Side-chain requirements of a minibinder against a fungal Ras family protein

The target is a Ras family protein from Hypocreomycetidae. Its site comprises an exposed loop, adjoining helices and a nearby patch of largely nonpolar side chains. The binder, a 78-residue miniprotein, approaches it with β-strands and a helix. All structures and binding outcomes described here come from computation, not experiment.

Target sequence: MESLNIAVIGASGVGKSSFVQRVLGLSRPPITNASSVRMVVDNVTYGVTLIELDLEYFELNPLQPIQWPKQINGHIVPRVDGALILYDVMNKESMKELPQTIAALTKSGLPAILVANKCDHPESERQVDSQRVASHEYFKSCVAVFNLSTSSPERARACLNTTLKAAIAYRKGN

Starting binder: QLPSLKFEGFELESLEMSRDEDGKIRASLRAKFRAKNGEEFRFRYRIYNKESEEEVEENARKAMEFAKKFIVDFFGVN

Predicted structure:
Amino acid sequence: MESLNIAVIGASGVGKSSFVQRVLGLSRPPITNASSVRMVVDNVTYGVTLIELDLEYFELNPLQPIQWPKQINGHIVPRVDGALILYDVMNKESMKELPQTIAALTKSGLPAILVANKCDHPESERQVDSQRVASHEYFKSCVAVFNLSTSSPERARACLNTTLKAAIAYRKGN
Amino acid sequence: QLPSLKFEGFELESLEMSRDEDGKIRASLRAKFRAKNGEEFRFRYRIYNKESEEEVEENARKAMEFAKKFIVDFFGVN
């Protein structure tokens, strides 16, 4: 069974574990930084692992490839095949390091999917305009952009499927 | 002592440099951008595989310029 390793990257508090719960259909949020399930994509079964990584684990450089932490809490970080990059529409501070994160992933040749989290909140209450983010030049290299809320499980599934297909394409070229 | 590296609106809070086994330079730095409205934005950069301190400084300057462009454009500060 072939493995796919997806990094879920974002600042502390953006909702990485609840996001993993939603996209994998788990009954509870994960309590560790790695969650694994079997998934079928285009009639092939993969061992899919989502690895939660706080931005605080990185000292990012927009001019150089990303430097992955070797271990998180004593567990080895595997070779990453794609990245989900999360920010919180309710917290503009969650945006400040995303451009260099995306740039470093692009320098590494890794596919990045941008996710606006906590879109259940009315637009008038948000600190971040996700449409402006999606159109900004610093995010144009993302494979796709998703706005996620708890009321739209179809979008969470589409987000994961898009990410897996991008990771499979990356794996085939590497 | 912090080096004299400066870029408009940024203050270098720390810089640590070392050489690896191949003689290449790596650096970890922390920088703060202070907008005219008083907001502060902190960044942490890692720079690696450089031949000289000048190359480290050039990478740092470009990274800070990259960050400033986004902060100014997206958050509407200067």
């Amino acid at each position: 069974m072939e493995s796919l390793n997806i990094a879920v990257i974002g600042a502390s508090g953006v909702g990485k574990s609840s996001f993993v719960q939603r996209v994998l259909g788990l009954s509870r949020p994960p309590i560790t930084n790695a969650s694994s399930v079997r998934m079928v994509v285009d009639n092939v079964t993969y061992g899919v692992t989502l690895i939660e990584l706080d931005l605080e684990y990185f000292e990012l450089n927009p001019l150089q490839p990303i430097q992955w932490p070797k271990q998180i809490n004593g567990h080895i970080v595997p070779r990453v095949d794609g990245a989900l990059i999360l920010y919180d529409v309710m917290n503009k501070e969650s945006m400040k390091e995303l451009p260099q994160t995306i740039a470093a992933l692009t320098k590494s040749g890794l596919p990045a999917i941008l996710v606006a989290n906590k879109c259940d909140h009315p637009e008038s209450e948000r600190q971040v305009d996700s449409q402006r983010v999606a159109s900004h030049e610093y995010f144009k290299s993302c494979v796709a952009v998703f706005n996620l809320s708890t009321s739209s499980p179809e979008r969470a599934r589409a987000c994961l499927n898009t990410t897996l297909k991008a990771a499979i394409a990356y794996r085939k070229g590497n | 002592q912090l080096p004299s590296l400066k870029f408009e609106g940024f203050e270098l809070e720390s810089l640590e440099m070392s050489r690896d086994e191949d003689g290449k330079i790596r650096a970890s730095l922390r920088a703060k951008f202070r907008a005219k409205n008083g907001e502060e934005f902190r960044f942490r950069y890692r720079i690696y595989n450089k031949e000289s301190e000048e190359e480290v400084e050039e990478n740092a300057r470009k990274a800070m310029e990259f960050a400033k462009k986004f902060i100014v454009d997206f958050f509407g500060v200067n």

Each mutant is built on and compared with the reference, the best design so far. Edited residues always belong to the binder, and their contact partners to the target.

(1) F66K+K69S+F70A+F74R alters the helix, where F66 and F70 cover target P99 and Y138, K69 pairs with E137, and F74 rests on V128, R132 and V133. Predicted affinity falls sharply. No reliable pose emerges, probably because charged or small side chains cannot replace three rings on a largely nonpolar surface.

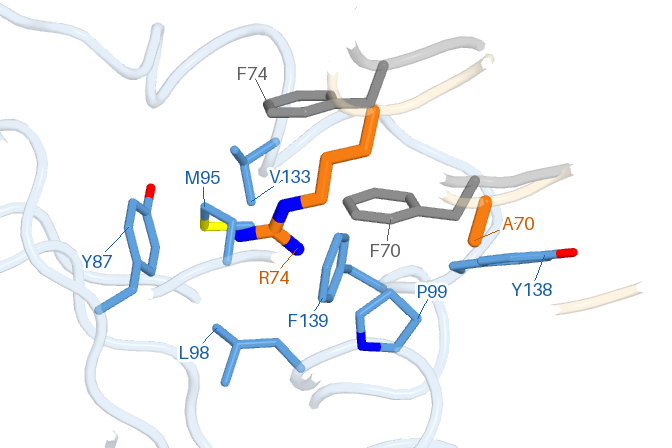
F74R and F70A, overlaid on the earlier pose near target M95, P99 and Y138, with old side chains gray, new ones orange and target residues blue. In every panel, a dashed line is a polar contact in that particular model; a bond that most other predictions lack is treated as absent in the text.

(2) E39D+Y48H+A63V+F74H changes F74 along with the partners of target K92 (E39), Q64, P65 and Q67 (Y48), and P62 (A63). The combination is computed to be strongly unfavorable. D39 scarcely reaches K92, H48 loses the hydrogen bond to P65, and H74 meets M95 and V133 but leaves V128 and R132. The polar histidine may suit this patch poorly.

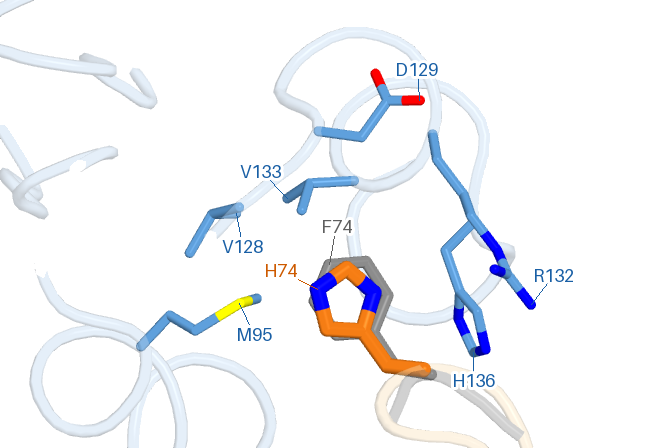
F74H beside target M95, V128, R132 and V133.

(3) In R44K+Y48F+K69D, the original R44 hydrogen-bonds to the backbone of target L55, E56 and F58, Y48 to that of P65, and K69 pairs with E137. Predicted affinity increases, and this mutant becomes the reference. K44 retains the E56 bond and backbone pairing with L60, F48 still lies against Q64 and Q67, and D69 only grazes Y138. Binder F41 and F70 gain contact with K96, but with several polar interactions lost, the contacts do not readily explain the improvement.

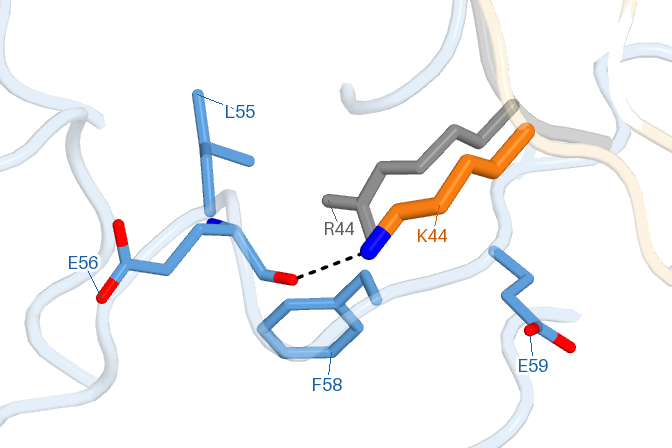
R44K near target L55, E56, F58 and E59.

(4) R46Q+I47L+F74Q replaces R46, which forms a salt bridge and backbone hydrogen bonds with target E59, the marginally engaged I47, and F74, now seated on M95, V128 and V133. Predicted affinity decreases steeply. The pose shifts, Q46 hardly touches the loop, and Q74 bonds to the R132 backbone but leaves V128. Both the lost charge and the lost ring plausibly contribute.

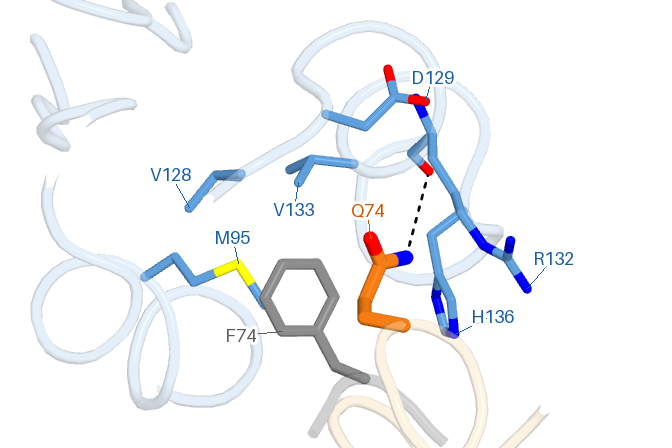
F74Q among target M95, V128, R132 and V133.

(5) R46M+F48A+D73E+F74I changes the residues facing target E59, Q64 and Q67, R132 and H136, and the M95 patch, respectively. Again predicted affinity falls a long way. M46 touches E59 without pairing with it, A48 keeps only a backbone bond, E73 loses the R132 salt bridge, and I74 moves to H136. Hydrophobicity alone appears insufficient at position 74.

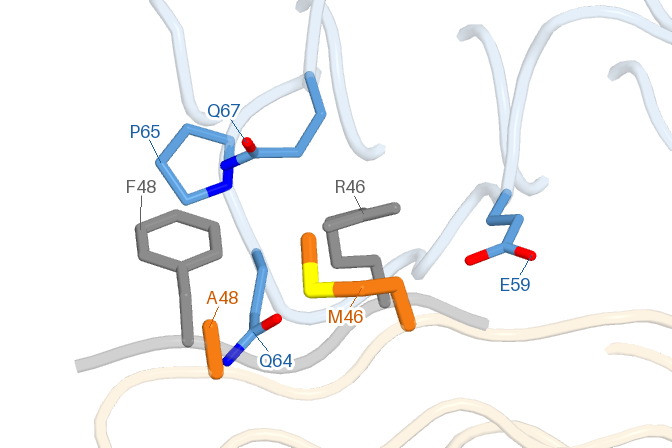
R46M and F48A beside target E59, Q64 and Q67.

(6) K44L+D73N+F74L+F75Y edits K44, bonded to target E56 and L60, D73, paired with R132, and the phenylalanines covering M95, V128 and V133 (F74) and K92, E93 and K96 (F75). The result is computed to be highly unfavorable. L44 loses its loop bonds, N73 its salt bridge, L74 contacts only H136, and Y75 only K92. Strand and helix seem to loosen together.

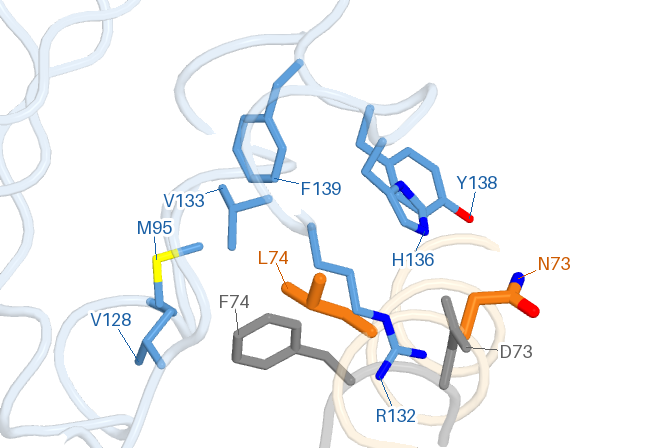
F74L and D73N near target M95, R132 and H136.

(7) R42P+E65D+F70W involves R42, whose backbone bonds to target K96, E65, which has no stable partner, and F70, which lies on M95, K96, P99, Y138 and F139. Predicted affinity is essentially unchanged, so the reference stands. P42 preserves the backbone bond, while W70 adds H136 and hydrogen bonds to the M95 and K96 backbone. Binder F74 loses V133, so gains and losses may cancel.

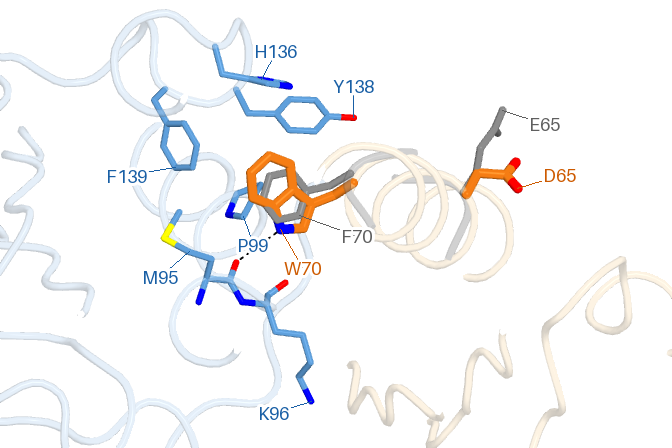
F70W and E65D, with target M95, K96, P99 and Y138.

(8) K50F+K62R+A63L+F66L acts near the target loop: K50 brushes Q64, K62 touches L63, A63 touches P62, and F66 spans P62, P99, Q100 and Y138. Predicted affinity decreases markedly. The pose moves, R62 has no lasting partner, L66 releases P62, and binder L63 reaches Q100. Extra bulk at position 63 may displace a helix that has also lost a ring.

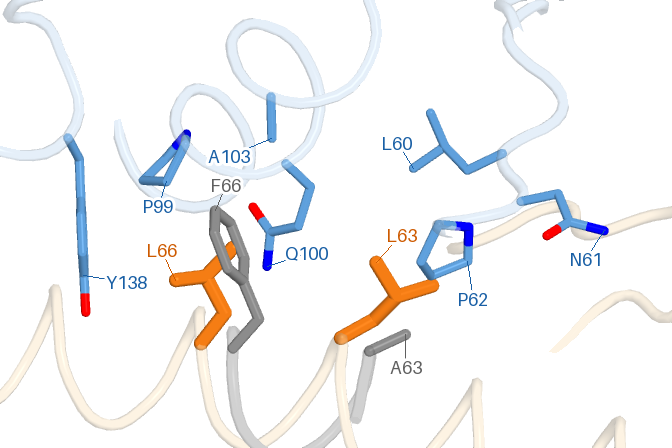
F66L and A63L near target P62, P99, Q100 and Y138.

(9) I47R+A63V+I71T+F74I alters A63 on target P62, F74 on the M95 patch, and I47 and I71, which only skim the target. Here predicted affinity falls drastically. Without a dependable pose, contacts offer no explanation, although the loss of F74 is again a suspect.

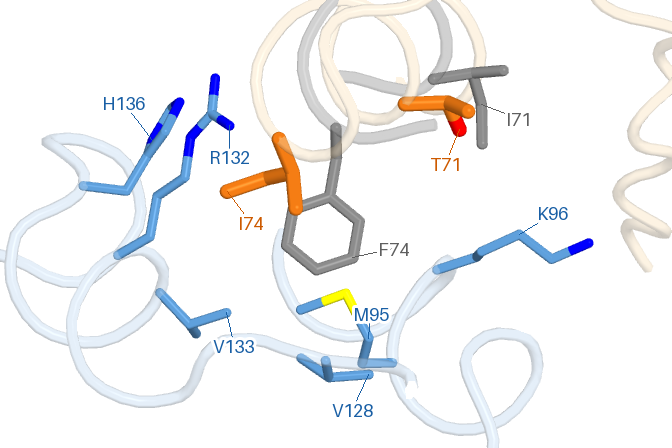
F74I and I71T with target M95, K96, V128 and V133.

(10) F41W+Y45S+F74Y+F75Q replaces F41, lying on target K96, Y45, at the fringe of the loop, and the F74–F75 pair covering M95 and K92. These edits are computed to be very unfavorable. Although W41 keeps K96 and S45 bonds to L60 and N61, Q75 disengages, and Y74 exchanges V128 and V133 for a backbone bond to Q127. Even an added hydroxyl may disturb the seating of this ring.

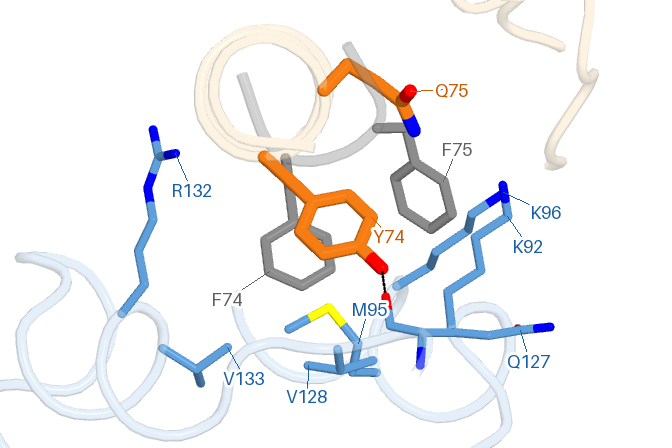
F74Y and F75Q near target K92, M95, Q127 and V128.

(11) F41Y+Y45F+K62A+F66N changes F41 on target K96, the peripheral Y45, K62 on L63, and F66, which bridges P62 to P99, Q100 and Y138. Predicted affinity decreases. A62 still touches L63, but Y41 largely withdraws and N66 retains only P62. A small amide probably cannot span the surfaces that phenylalanine joins.

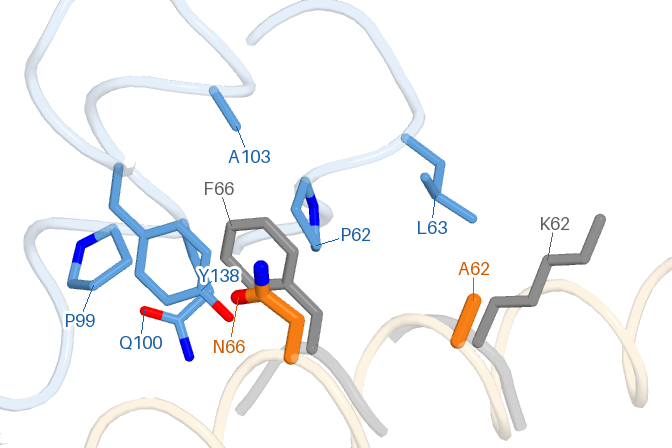
F66N and K62A near target P62, L63, P99 and Y138.

(12) F48V+D69E+D73Y+F75L targets F48 on Q64 and Q67 of the target, D69 near Y138, D73 paired with R132, and F75 across K92, E93 and K96. Predicted affinity falls. E69 bonds to Y138 and Y73 trades its salt bridge for packing, while V48 and L75 give up most side-chain contact. The shorter aliphatic groups likely lack the reach of rings.

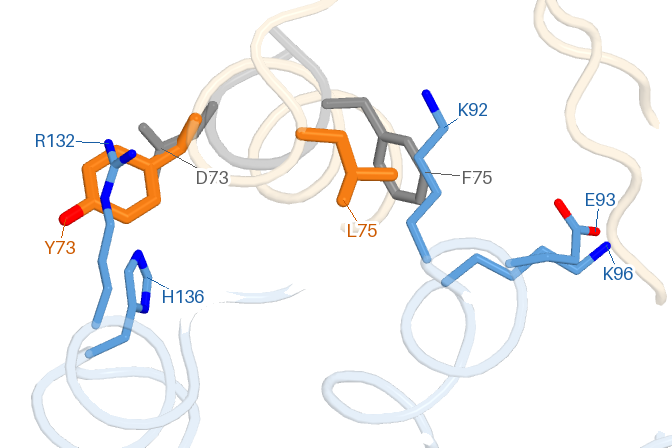
D73Y and F75L with target K92, K96, R132 and H136.

(13) F43Y+Y45R+R46A edits one strand, where F43 rests on target K96 and E97, Y45 borders the loop and R46 holds E59. The set is computed to be strongly unfavorable. R45 gains a salt bridge to E97, but A46 barely meets the loop and binder K44 loses its backbone pairing with L60. Arginine at position 46 may help keep strand and loop aligned.

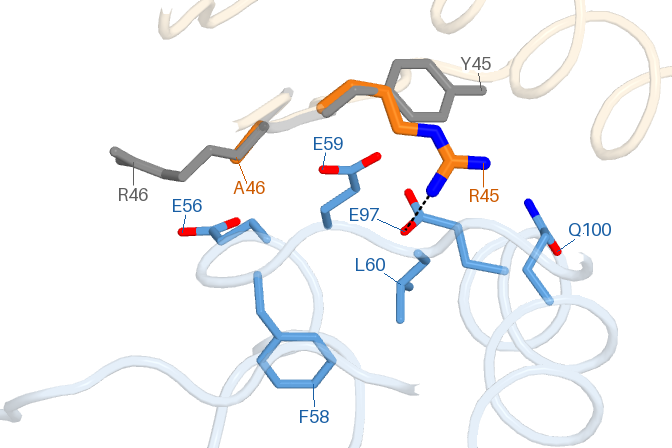
R46A and Y45R near target E59, L60 and E97, with the old binder overlaid on the new pose.

(14) K32V+F48Y+N59H changes K32, which has no persistent contact, F48 on target Q64 and Q67, and N59, which bonds to N61 and touches L63. Predicted affinity decreases substantially. Y48 regains the P65 bond and H59 adds packing, yet binder K44 and R46 lose hydrogen bonds to the E56 and E59 backbone. Since the starting design accommodates Y48, crowding by H59 or an effect of V32 on the fold may be involved.

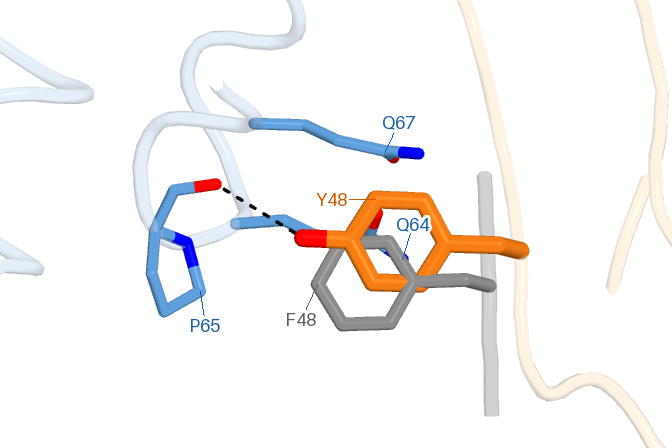
F48Y beside target Q64, P65 and Q67.

(15) F10W+S28R+E39R+F70W replaces F10 and E39, neither steadily engaged in the reference, S28, hydrogen-bonded to target E59, and F70 on the M95–P99 surface. Predicted affinity rises, and the mutant becomes the reference. R28 and R39 form salt bridges with E59 and E93, W70 bonds to the M95 and K96 backbone, and W10 makes no stable contact; binder D73 releases R132. Because F70W also occurs in the neutral mutant 7, the new charge pairs are a plausible, though unisolated, source of the gain.

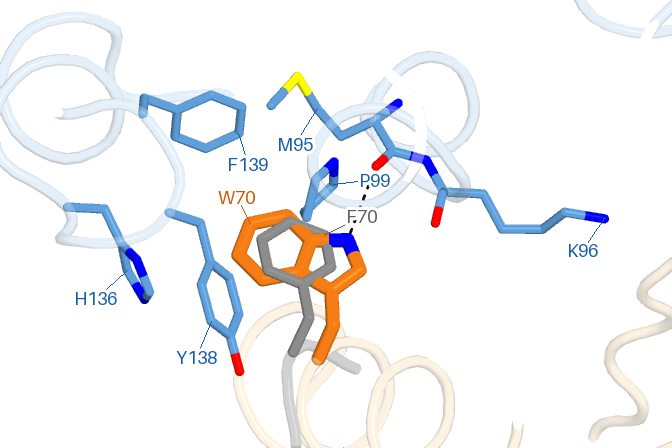
F70W against target M95, K96, P99, Y138 and F139.

The best design is mutant 15, which carries F10W+S28R+E39R+R44K+Y48F+K69D+F70W. Its interface is modelled with confidence, and its predicted affinity is far above that of the start.

Final binder: QLPSLKFEGWELESLEMSRDEDGKIRARLRAKFRAKNGREFRFKYRIFNKESEEEVEENARKAMEFAKDWIVDFFGVN

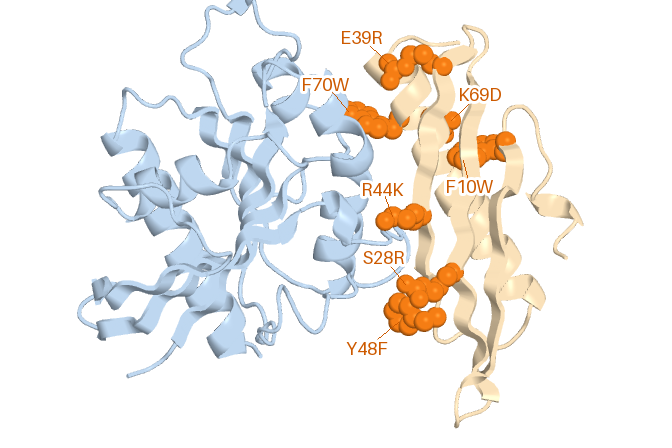
The final complex, with the target pale blue, the binder pale orange and side chains changed from the start as orange spheres.

Although no edit is tested alone, the predictions favor an aromatic helix face beside a basic strand surface. On the helix, they favor binder F66 between target P62 and Y138, phenylalanine or tryptophan at 70 over M95 and P99, F74 on M95 and V128, and F75 along K92 and K96. On the strands, they favor R46 and R28 facing target E59, R39 facing E93, and lysine or arginine at 44, with backbone pairing to the loop intact. Binder position 48 appears to need a ring against target Q64 and Q67, and position 63 a small side chain beside P62. The changes to avoid are those found only in mutants with lower predicted affinity: replacing F66, F74, F75 or R46, enlarging A63, and shrinking the ring at position 48 or 70.